# Tuning a nanobody against HisH

The target is HisH, a subunit of imidazole glycerol phosphate synthase from Oceanobacillus iheyensis.

Target sequence: MIAIIDYGAGNIKSLQFALDKLNKHSIVTTEAAEIKQADSIILPGVGAFKDAMEAIRQLQLDSVIQEEAQKGKPILGICLGMQLFYEQSLENGDWEGLGLLKGSIKRISGEVKVPHMGWNTLDIQQASPLFDSKLENPYVYFVHSYAVSSFEENTLLASSQYGQLIPAIVQKGNITGMQFHPEKSGEFGIELLKRYEEMIR

Starting nanobody: EVQLVESGGGLVQPGGSLTLSCAASGFTLELEGTAWYRQAPGKKRELVAGISNDGSTFYMDSVKGRFTISRDNAKNSVYLQMNSLRAEDTAVYYCATIILRGGQLEDVWGQGTLVTVSS

In silico complex, binder last:
């Protein structure tokens, strides 16, 4: 059973549809008991970092997410959900995240249009069960104005190039983040979710 | 209300060319990523080509070098130029975009336009 955390933001319907294609049962929940009983957690998100952290804290979900991750429960952060794993975001201020991953979030820089909205490729940075050594049509859908700007280099599995290096897939133990939306990334995105689910069994 | 409308499909001989159009209303394509998909009879819908908000493009290997995606911001439209068409390109072609509304990523799909490549 996969627990999808519903703190009021995220692309939950499309995500559940993608998991249904993989015959993976999920529940959408705000209940700590259901999160603790689940085999794995997905933390989705779109929108502002500050608003998401406030919603999570008002629901008192920050401690259960942190505790379950520290116990080794697999957790996947998607888009904003990945960013919430980090210690700090400078999105319209200076905000504390969940602190599961060391690093910070800053606005995308360079001579590019912000937000990064559309399709971009993944470049493999480390071997992983998530993908073959050569990627076929590795296009994924991005929608974000902020990106991981400081991070532990050994956590980077895949990146994209958009004005700067964009950490696209990160992993530290049981904690995995995808900056793009695999549920909106066609067959390649569904394959990534499939391999993720197989990996965390 | 938001809408995408495809046009330009038809019957063409192998080696021929077609231009598909995708016109948007109710939102601005320049602000969004847009892609073309196709669905051949009895097959799954597959991604063909895409264009991001910054104008960067991508193509599946099966169409790379033969198809070109472009955007005309003044006409709020995206185009797929298809050259050197083959029988295996026969499909219903759809344009799609993803918009952010009410905290959700919503798909906007066109109705599709049929391309038949046959002698």
């Amino acid at each position: 059973m996969i627990a999808i955390i519903d703190y009021g933001a995220g692309n939950i319907k499309s995500l559940q549809f993608a998991l249904d294609k993989l015959n993976k049962h999920s529940i959408v929940t705000t209940e700590a008991a259901e999160i603790k009983q689940a085999d794995s957690i997905i933390l989705p998100g779109v929108g502002a970092f500050k608003d998401a952290m406030e919603a999570i804290r008002q629901l008192q979900l920050d401690s259960v997410i942190q505790e379950e991750a520290q116990k080794g429960k697999p957790i996947l952060g998607i888009c904003l959900g990945m960013q919430l794993f980090y210690e700090q975001s400078l999105e319209n201020g200076d905000w504390e995240g969940l602190g599961l991953l060391k690093g910070s979030i800053k606005r995308i820089s360079g001579e590019v249009k912000v937000p990064h909205m559309g399709w971009n490729t993944l470049d493999i940075q480390q071997a992983s069960p998530l993908f073959d050594s050569k990627l076929e049509n590795p296009y994924v859908y991005f929608v974000h104005s902020y990106a991981v700007s400081s991070f532990e280099e050994n956590t980077l599995l895949a990146s994209s190039q958009y004005g700067q290096l964009i950490p696209a897939i990160v992993q530290k133990g049981n904690i995995t983040g995808m900056q793009f939306h695999p549920e909106k990334s066609g067959e390649f995105g569904i394959e990534l979710l499939k391999r993720y689910e197989e990996m965390i069994r | 209300e938001v809408q995408l409308v495809e046009s330009g499909g038809g019957l063409v001989q192998p080696g021929g060319s077609l231009t598909l159009s995708c016109a948007a209303s109710g939102f601005t394509l320049e602000l969004e990523g847009t892609a073309w998909y196709r669905q051949a009879p009895g097959k799954k819908r597959e991604l063909v080509a895409g264009i991001s908000n910054d104008g960067s493009t991508f193509y599946m290997d099966s169409v790379k070098g033969r198809f070109t995606i472009s955007r005309d911001n003044a006409k709020n439209s995206v185009y797929l130029q298809m050259n050197s068409l083959r029988a295996e390109d026969t499909a219903v072609y759809y344009c799609a975009t993803i918009i952010l509304r009410g905290g959700q990523l919503e798909d906007v799909w066109g109705q599709g336009t049929l391309v038949t490549v046959s002698s």

The site on HisH combines strand residues, including Met117, Gly118, Trp119, Tyr139 and Tyr141, with loops carrying Asn11, Val46, Lys113 and Lys184. Numbering is sequential along each chain, rather than following an antibody scheme. All structures and outcomes here are computed predictions, so real binding may differ.

## 1. N53V and D107Q

Q: Is binding better after N53V and D107Q, or not?

A: It is predicted to be far worse. In the parent sequence, Asn53 hydrogen-bonds to the target's Pro115 backbone, and Asp107 forms a salt bridge with target Lys184. Valine lacks the polar group and glutamine the charge, so either change may explain why the candidate has no reliable placement.

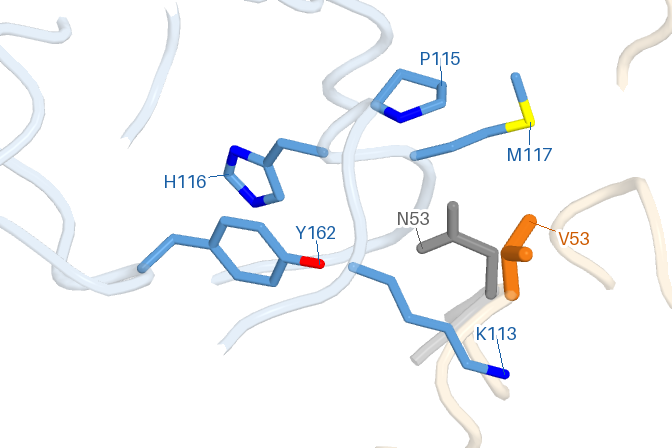
N53V near target Pro115 and Met117, with the old side chain gray, the new one orange and target residues blue. These views use one predicted model apiece and draw its polar contacts as dashes; the discussion ignores those that don't recur across predictions.

## 2. L31V and L105Y

Q: How do L31V and L105Y compare with the parent sequence?

A: They probably underperform it, and the docking becomes uncertain. Binder Leu31 only grazes the target, whereas Leu105 nestles against target Asn11, Val46, Val143, His181 and Lys184. Tyrosine may be too bulky there.

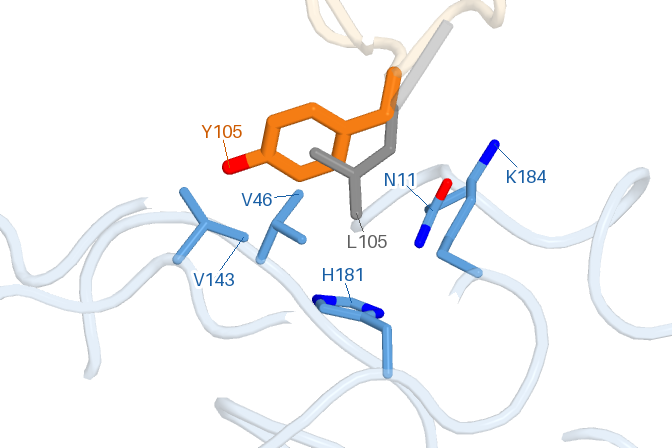
L105Y among target Val46, Val143 and His181.

## 3. G33N and Y59I

Q: Do G33N and Y59I make the nanobody stick better?

A: No, predicted binding stays roughly where it was, so neither is kept. Asn33 in CDR1 gains a hydrogen bond to target Tyr141. Perhaps offsetting this, binder position 59 stops brushing target Tyr139, and binder Ser52 loses its packing against target Gly118.

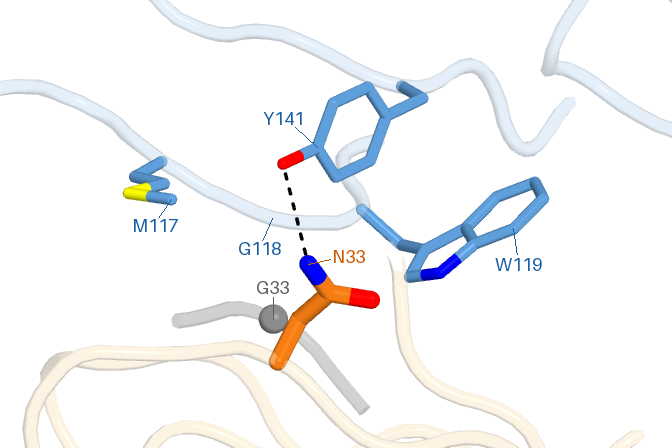
G33N beside target Met117 and Tyr141.

## 4. N53Y and I98Q

Q: What's the verdict on N53Y and I98Q?

A: Unfavorable: much weaker predicted binding, with no trustworthy complex. The nanobody gives up Asn53's amide, along with Ile98's hydrophobic contact with target Tyr141 and Lys184. Polar glutamine may suit that surface poorly.

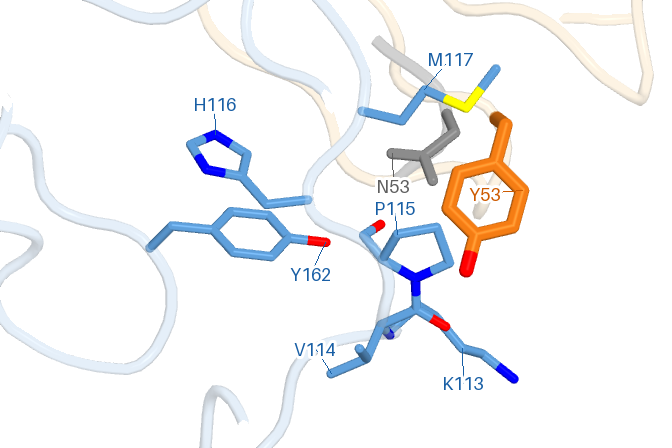
N53Y near target Lys113, Pro115 and Met117.

## 5. F58S and I98W

Q: Is the binder improved by F58S and I98W?

A: It appears not; modelled binding worsens sharply and no clear arrangement emerges. Phe58 in CDR2 normally rests against target Trp119 and Tyr139. Serine probably leaves those rings uncovered, while tryptophan may overcrowd the space that binder Ile98 occupies.

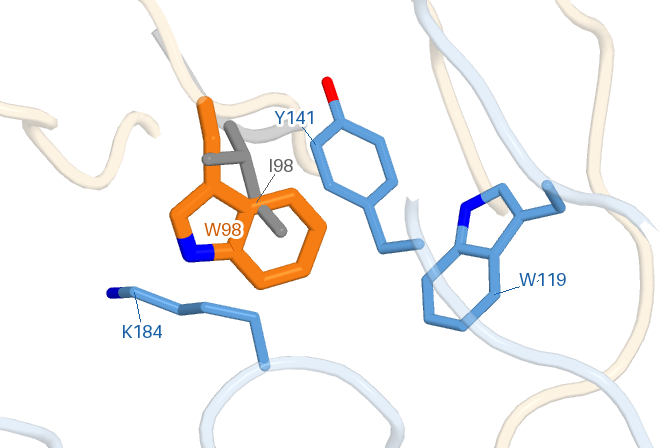
I98W beside target Trp119, Tyr141 and Lys184.

## 6. S52N

Q: Is binding better after S52N?

A: Yes, far better in the prediction, and this becomes the parent sequence. Like serine, Asn52 in CDR2 lies against target Gly118 and hydrogen-bonds to the target's Trp119 backbone. Elsewhere, binder Lys44 gains a salt bridge to target Glu187. The longer amide may fit better, but the contacts leave the size of the gain unexplained.

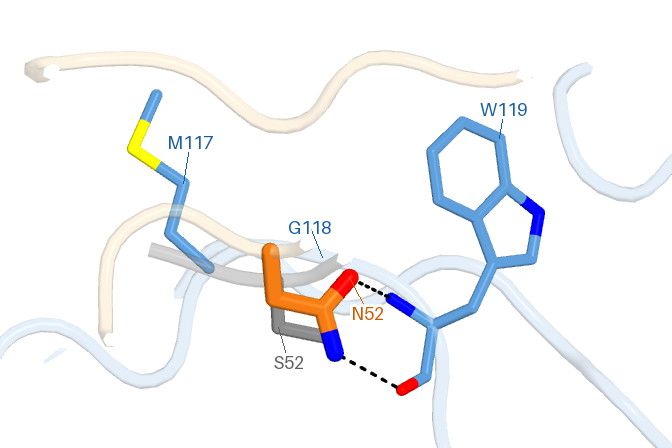
S52N beside target Gly118 and Trp119.

## 7. E32Y and Q104I

Q: How do E32Y and Q104I fare against the parent sequence?

A: They probably outperform it, and both carry forward. Tyr32 in CDR1 settles against target Met117, which glutamate only skims, and an aromatic ring plausibly suits that nonpolar neighbor. Binder position 104 trades faint contact with target Gly10 and Asn11 for faint contact with Val46. Either change could contribute.

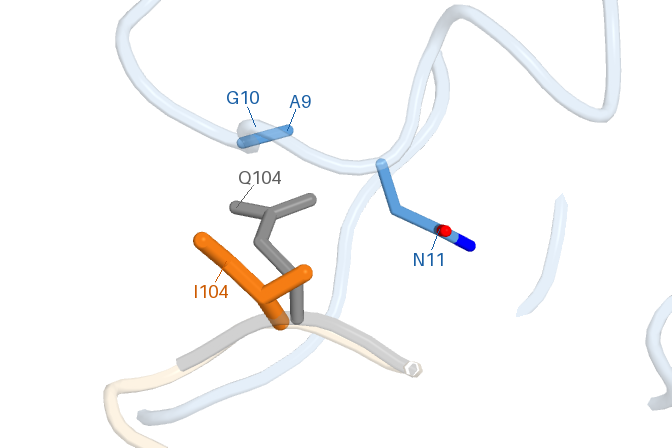
Q104I near target Gly10 and Asn11.

## 8. N52S and I104Q

Q: Do N52S and I104Q give a tighter grip?

A: No, they make predicted binding much worse. Binder Ser52 keeps the hydrogen bond to target Trp119 but loses the Gly118 packing. Binder Gln104 gains a hydrogen bond to the target's Gly10 backbone, apparently too little to compensate.

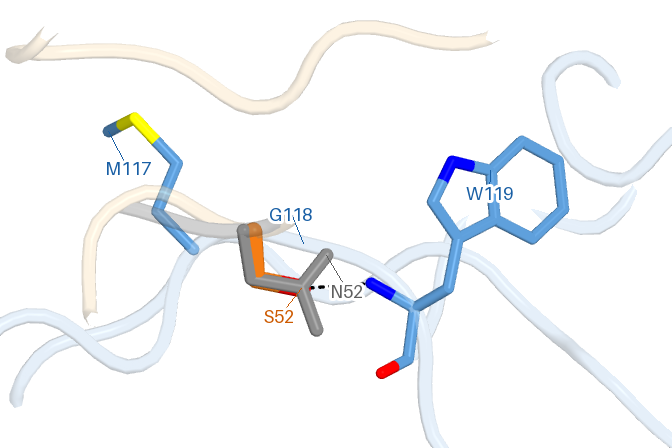
N52S beside target Gly118 and Trp119.

## 9. N52S

Q: What's the verdict on N52S alone?

A: Unfavorable: binding is expected to be far weaker, even though binder Glu30 gains a salt bridge to target Lys113. Packing against target Gly118 disappears again. Serine does make that contact in the starting design, so asparagine's advantage probably also involves finer geometry.

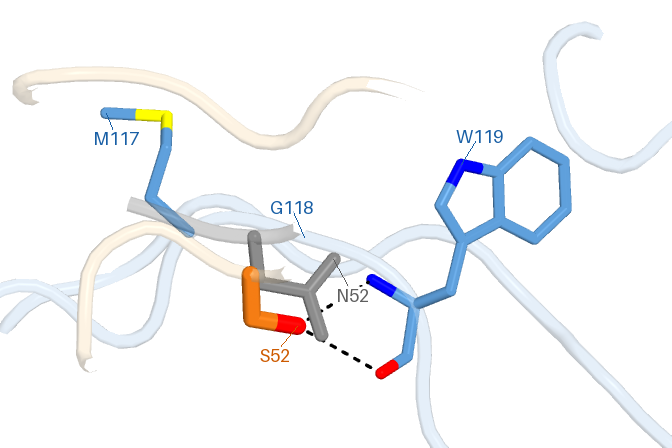
N52S alongside target Met117, Gly118 and Trp119.

## 10. L100V and L105K

Q: Is the nanobody improved by L100V and L105K?

A: Apparently not; computed binding falls steeply, and the binder's position becomes unclear. Its Leu100 only brushes target Val46, but Leu105 sits against target Val46, Val143, Asn11 and His181. Burying a charged lysine there is the likelier problem.

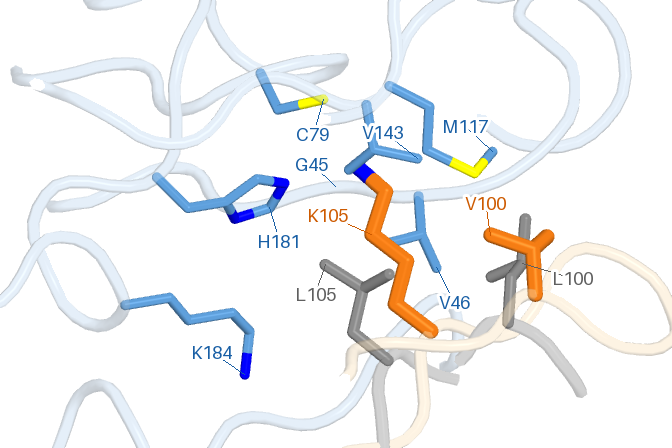
L105K and L100V near target Val46, Val143 and His181.

## 11. L29I and G33A

Q: Is binding better after L29I and G33A, or not?

A: Better, according to the prediction, and both join the parent sequence. Binder position 29 has no stable target contact before or after. Ala33 adds light touches on target Gly118 and Trp119 to those on Met117 and Tyr141. Its methyl may fill a gap, or the pair may steady CDR1.

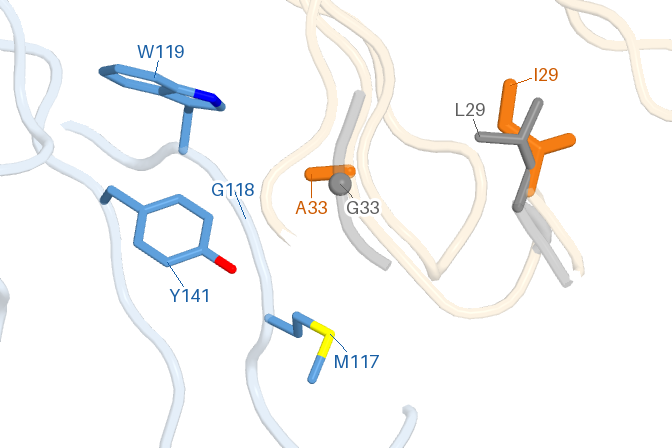
G33A and L29I with target Gly118, Trp119 and Tyr141.

## 12. N52L and N53D

Q: How do N52L and N53D measure up to the parent sequence?

A: They probably fall far short. Binder Leu52 still meets target Gly118 but loses the hydrogen bond to Trp119. Binder Asp53 exchanges contacts with target Pro115 and Met117 for a salt bridge to Lys113, seemingly poor compensation for the lost backbone bonds.

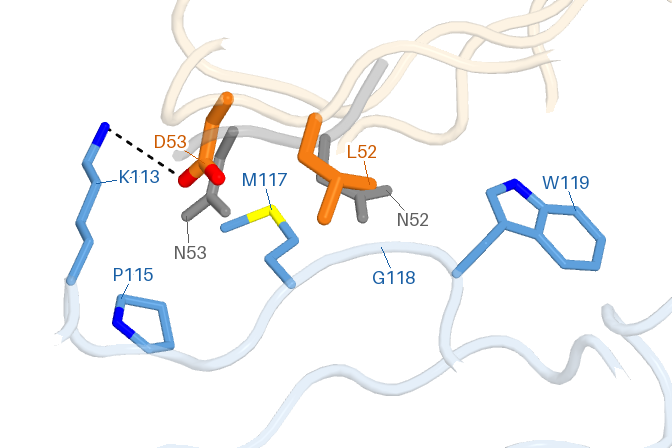
N53D and N52L near target Lys113, Pro115 and Trp119.

## 13. N53W

Q: Does N53W make the binder stick better?

A: No, predicted binding hardly moves, so Asn53 stays. Tryptophan loses the hydrogen bond to target Pro115 but spreads across Lys113, Val114, Pro115 and Met117, bonding backbone to backbone with the last. Binder Tyr32 meanwhile loses its packing against target Met117, so gains and losses may cancel.

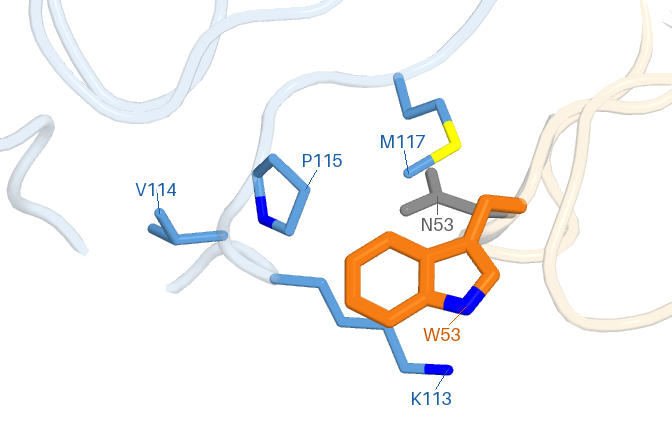
N53W beside target Lys113, Val114, Pro115 and Met117.

## 14. Y32I and Y59V

Q: What's the verdict on Y32I and Y59V?

A: Indifferent: no real change is predicted, and the parent sequence stands. Binder Ile32 contacts target Met117 as tyrosine does, suggesting that a ring is optional. Binder Val59 gives up only glancing contacts with target Asn137 and Tyr139.

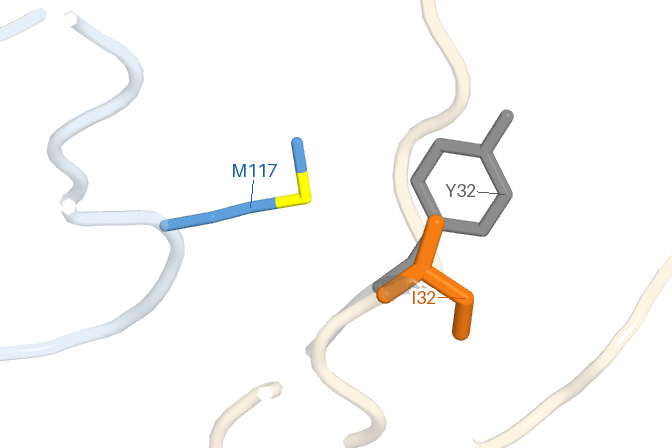
Y32I beside target Met117.

## 15. Y59I

Q: Is the binder improved by Y59I?

A: It appears not; modelled binding is about the same, and the change is dropped. Isoleucine loses tyrosine's light contact with target Asn137 and Tyr139, which seems to matter little.

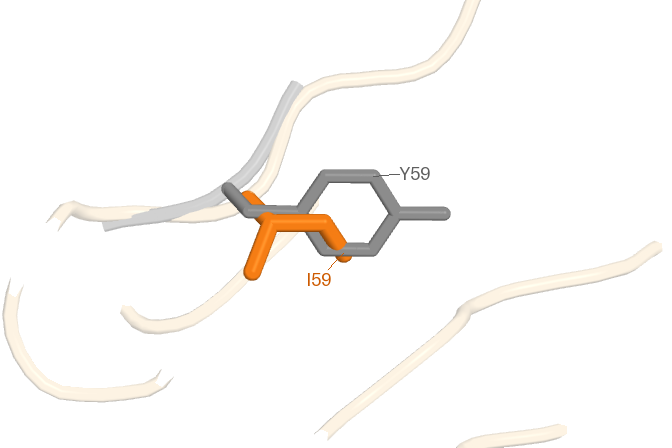
Y59I, with no target residue close enough to draw.

## What HisH wants from a binder

The best design carries L29I, E32Y, G33A, S52N and Q104I. It is predicted to bind far better than the start, through a confidently modelled interface.

Final sequence: EVQLVESGGGLVQPGGSLTLSCAASGFTIELYATAWYRQAPGKKRELVAGINNDGSTFYMDSVKGRFTISRDNAKNSVYLQMNSLRAEDTAVYYCATIILRGGILEDVWGQGTLVTVSS

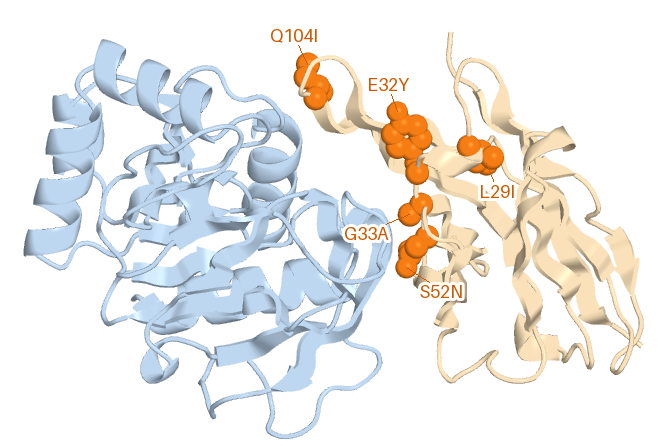
The final complex, with HisH pale blue, the nanobody pale orange and side chains that differ from the start as orange spheres.

The predictions most clearly favor asparagine at binder position 52, against the target's Gly118 and Trp119 backbone. Binder position 53 accepts asparagine or tryptophan. Paired changes suggest tyrosine or isoleucine at binder position 32, facing target Met117, and alanine at 33.

They also favor keeping the nanobody's hydrophobic contacts: Phe58 on target Trp119 and Tyr139, Ile98 on target Tyr141, and Leu105 by target Val46 and Val143. Binder Asp107 supplies a negative charge for target Lys184.

The clearest thing to avoid is serine at binder position 52. Polar replacements at 58, polar or bulkier ones at 98 and 105, and a neutral residue at 107 also look risky, though each is tested only alongside another change.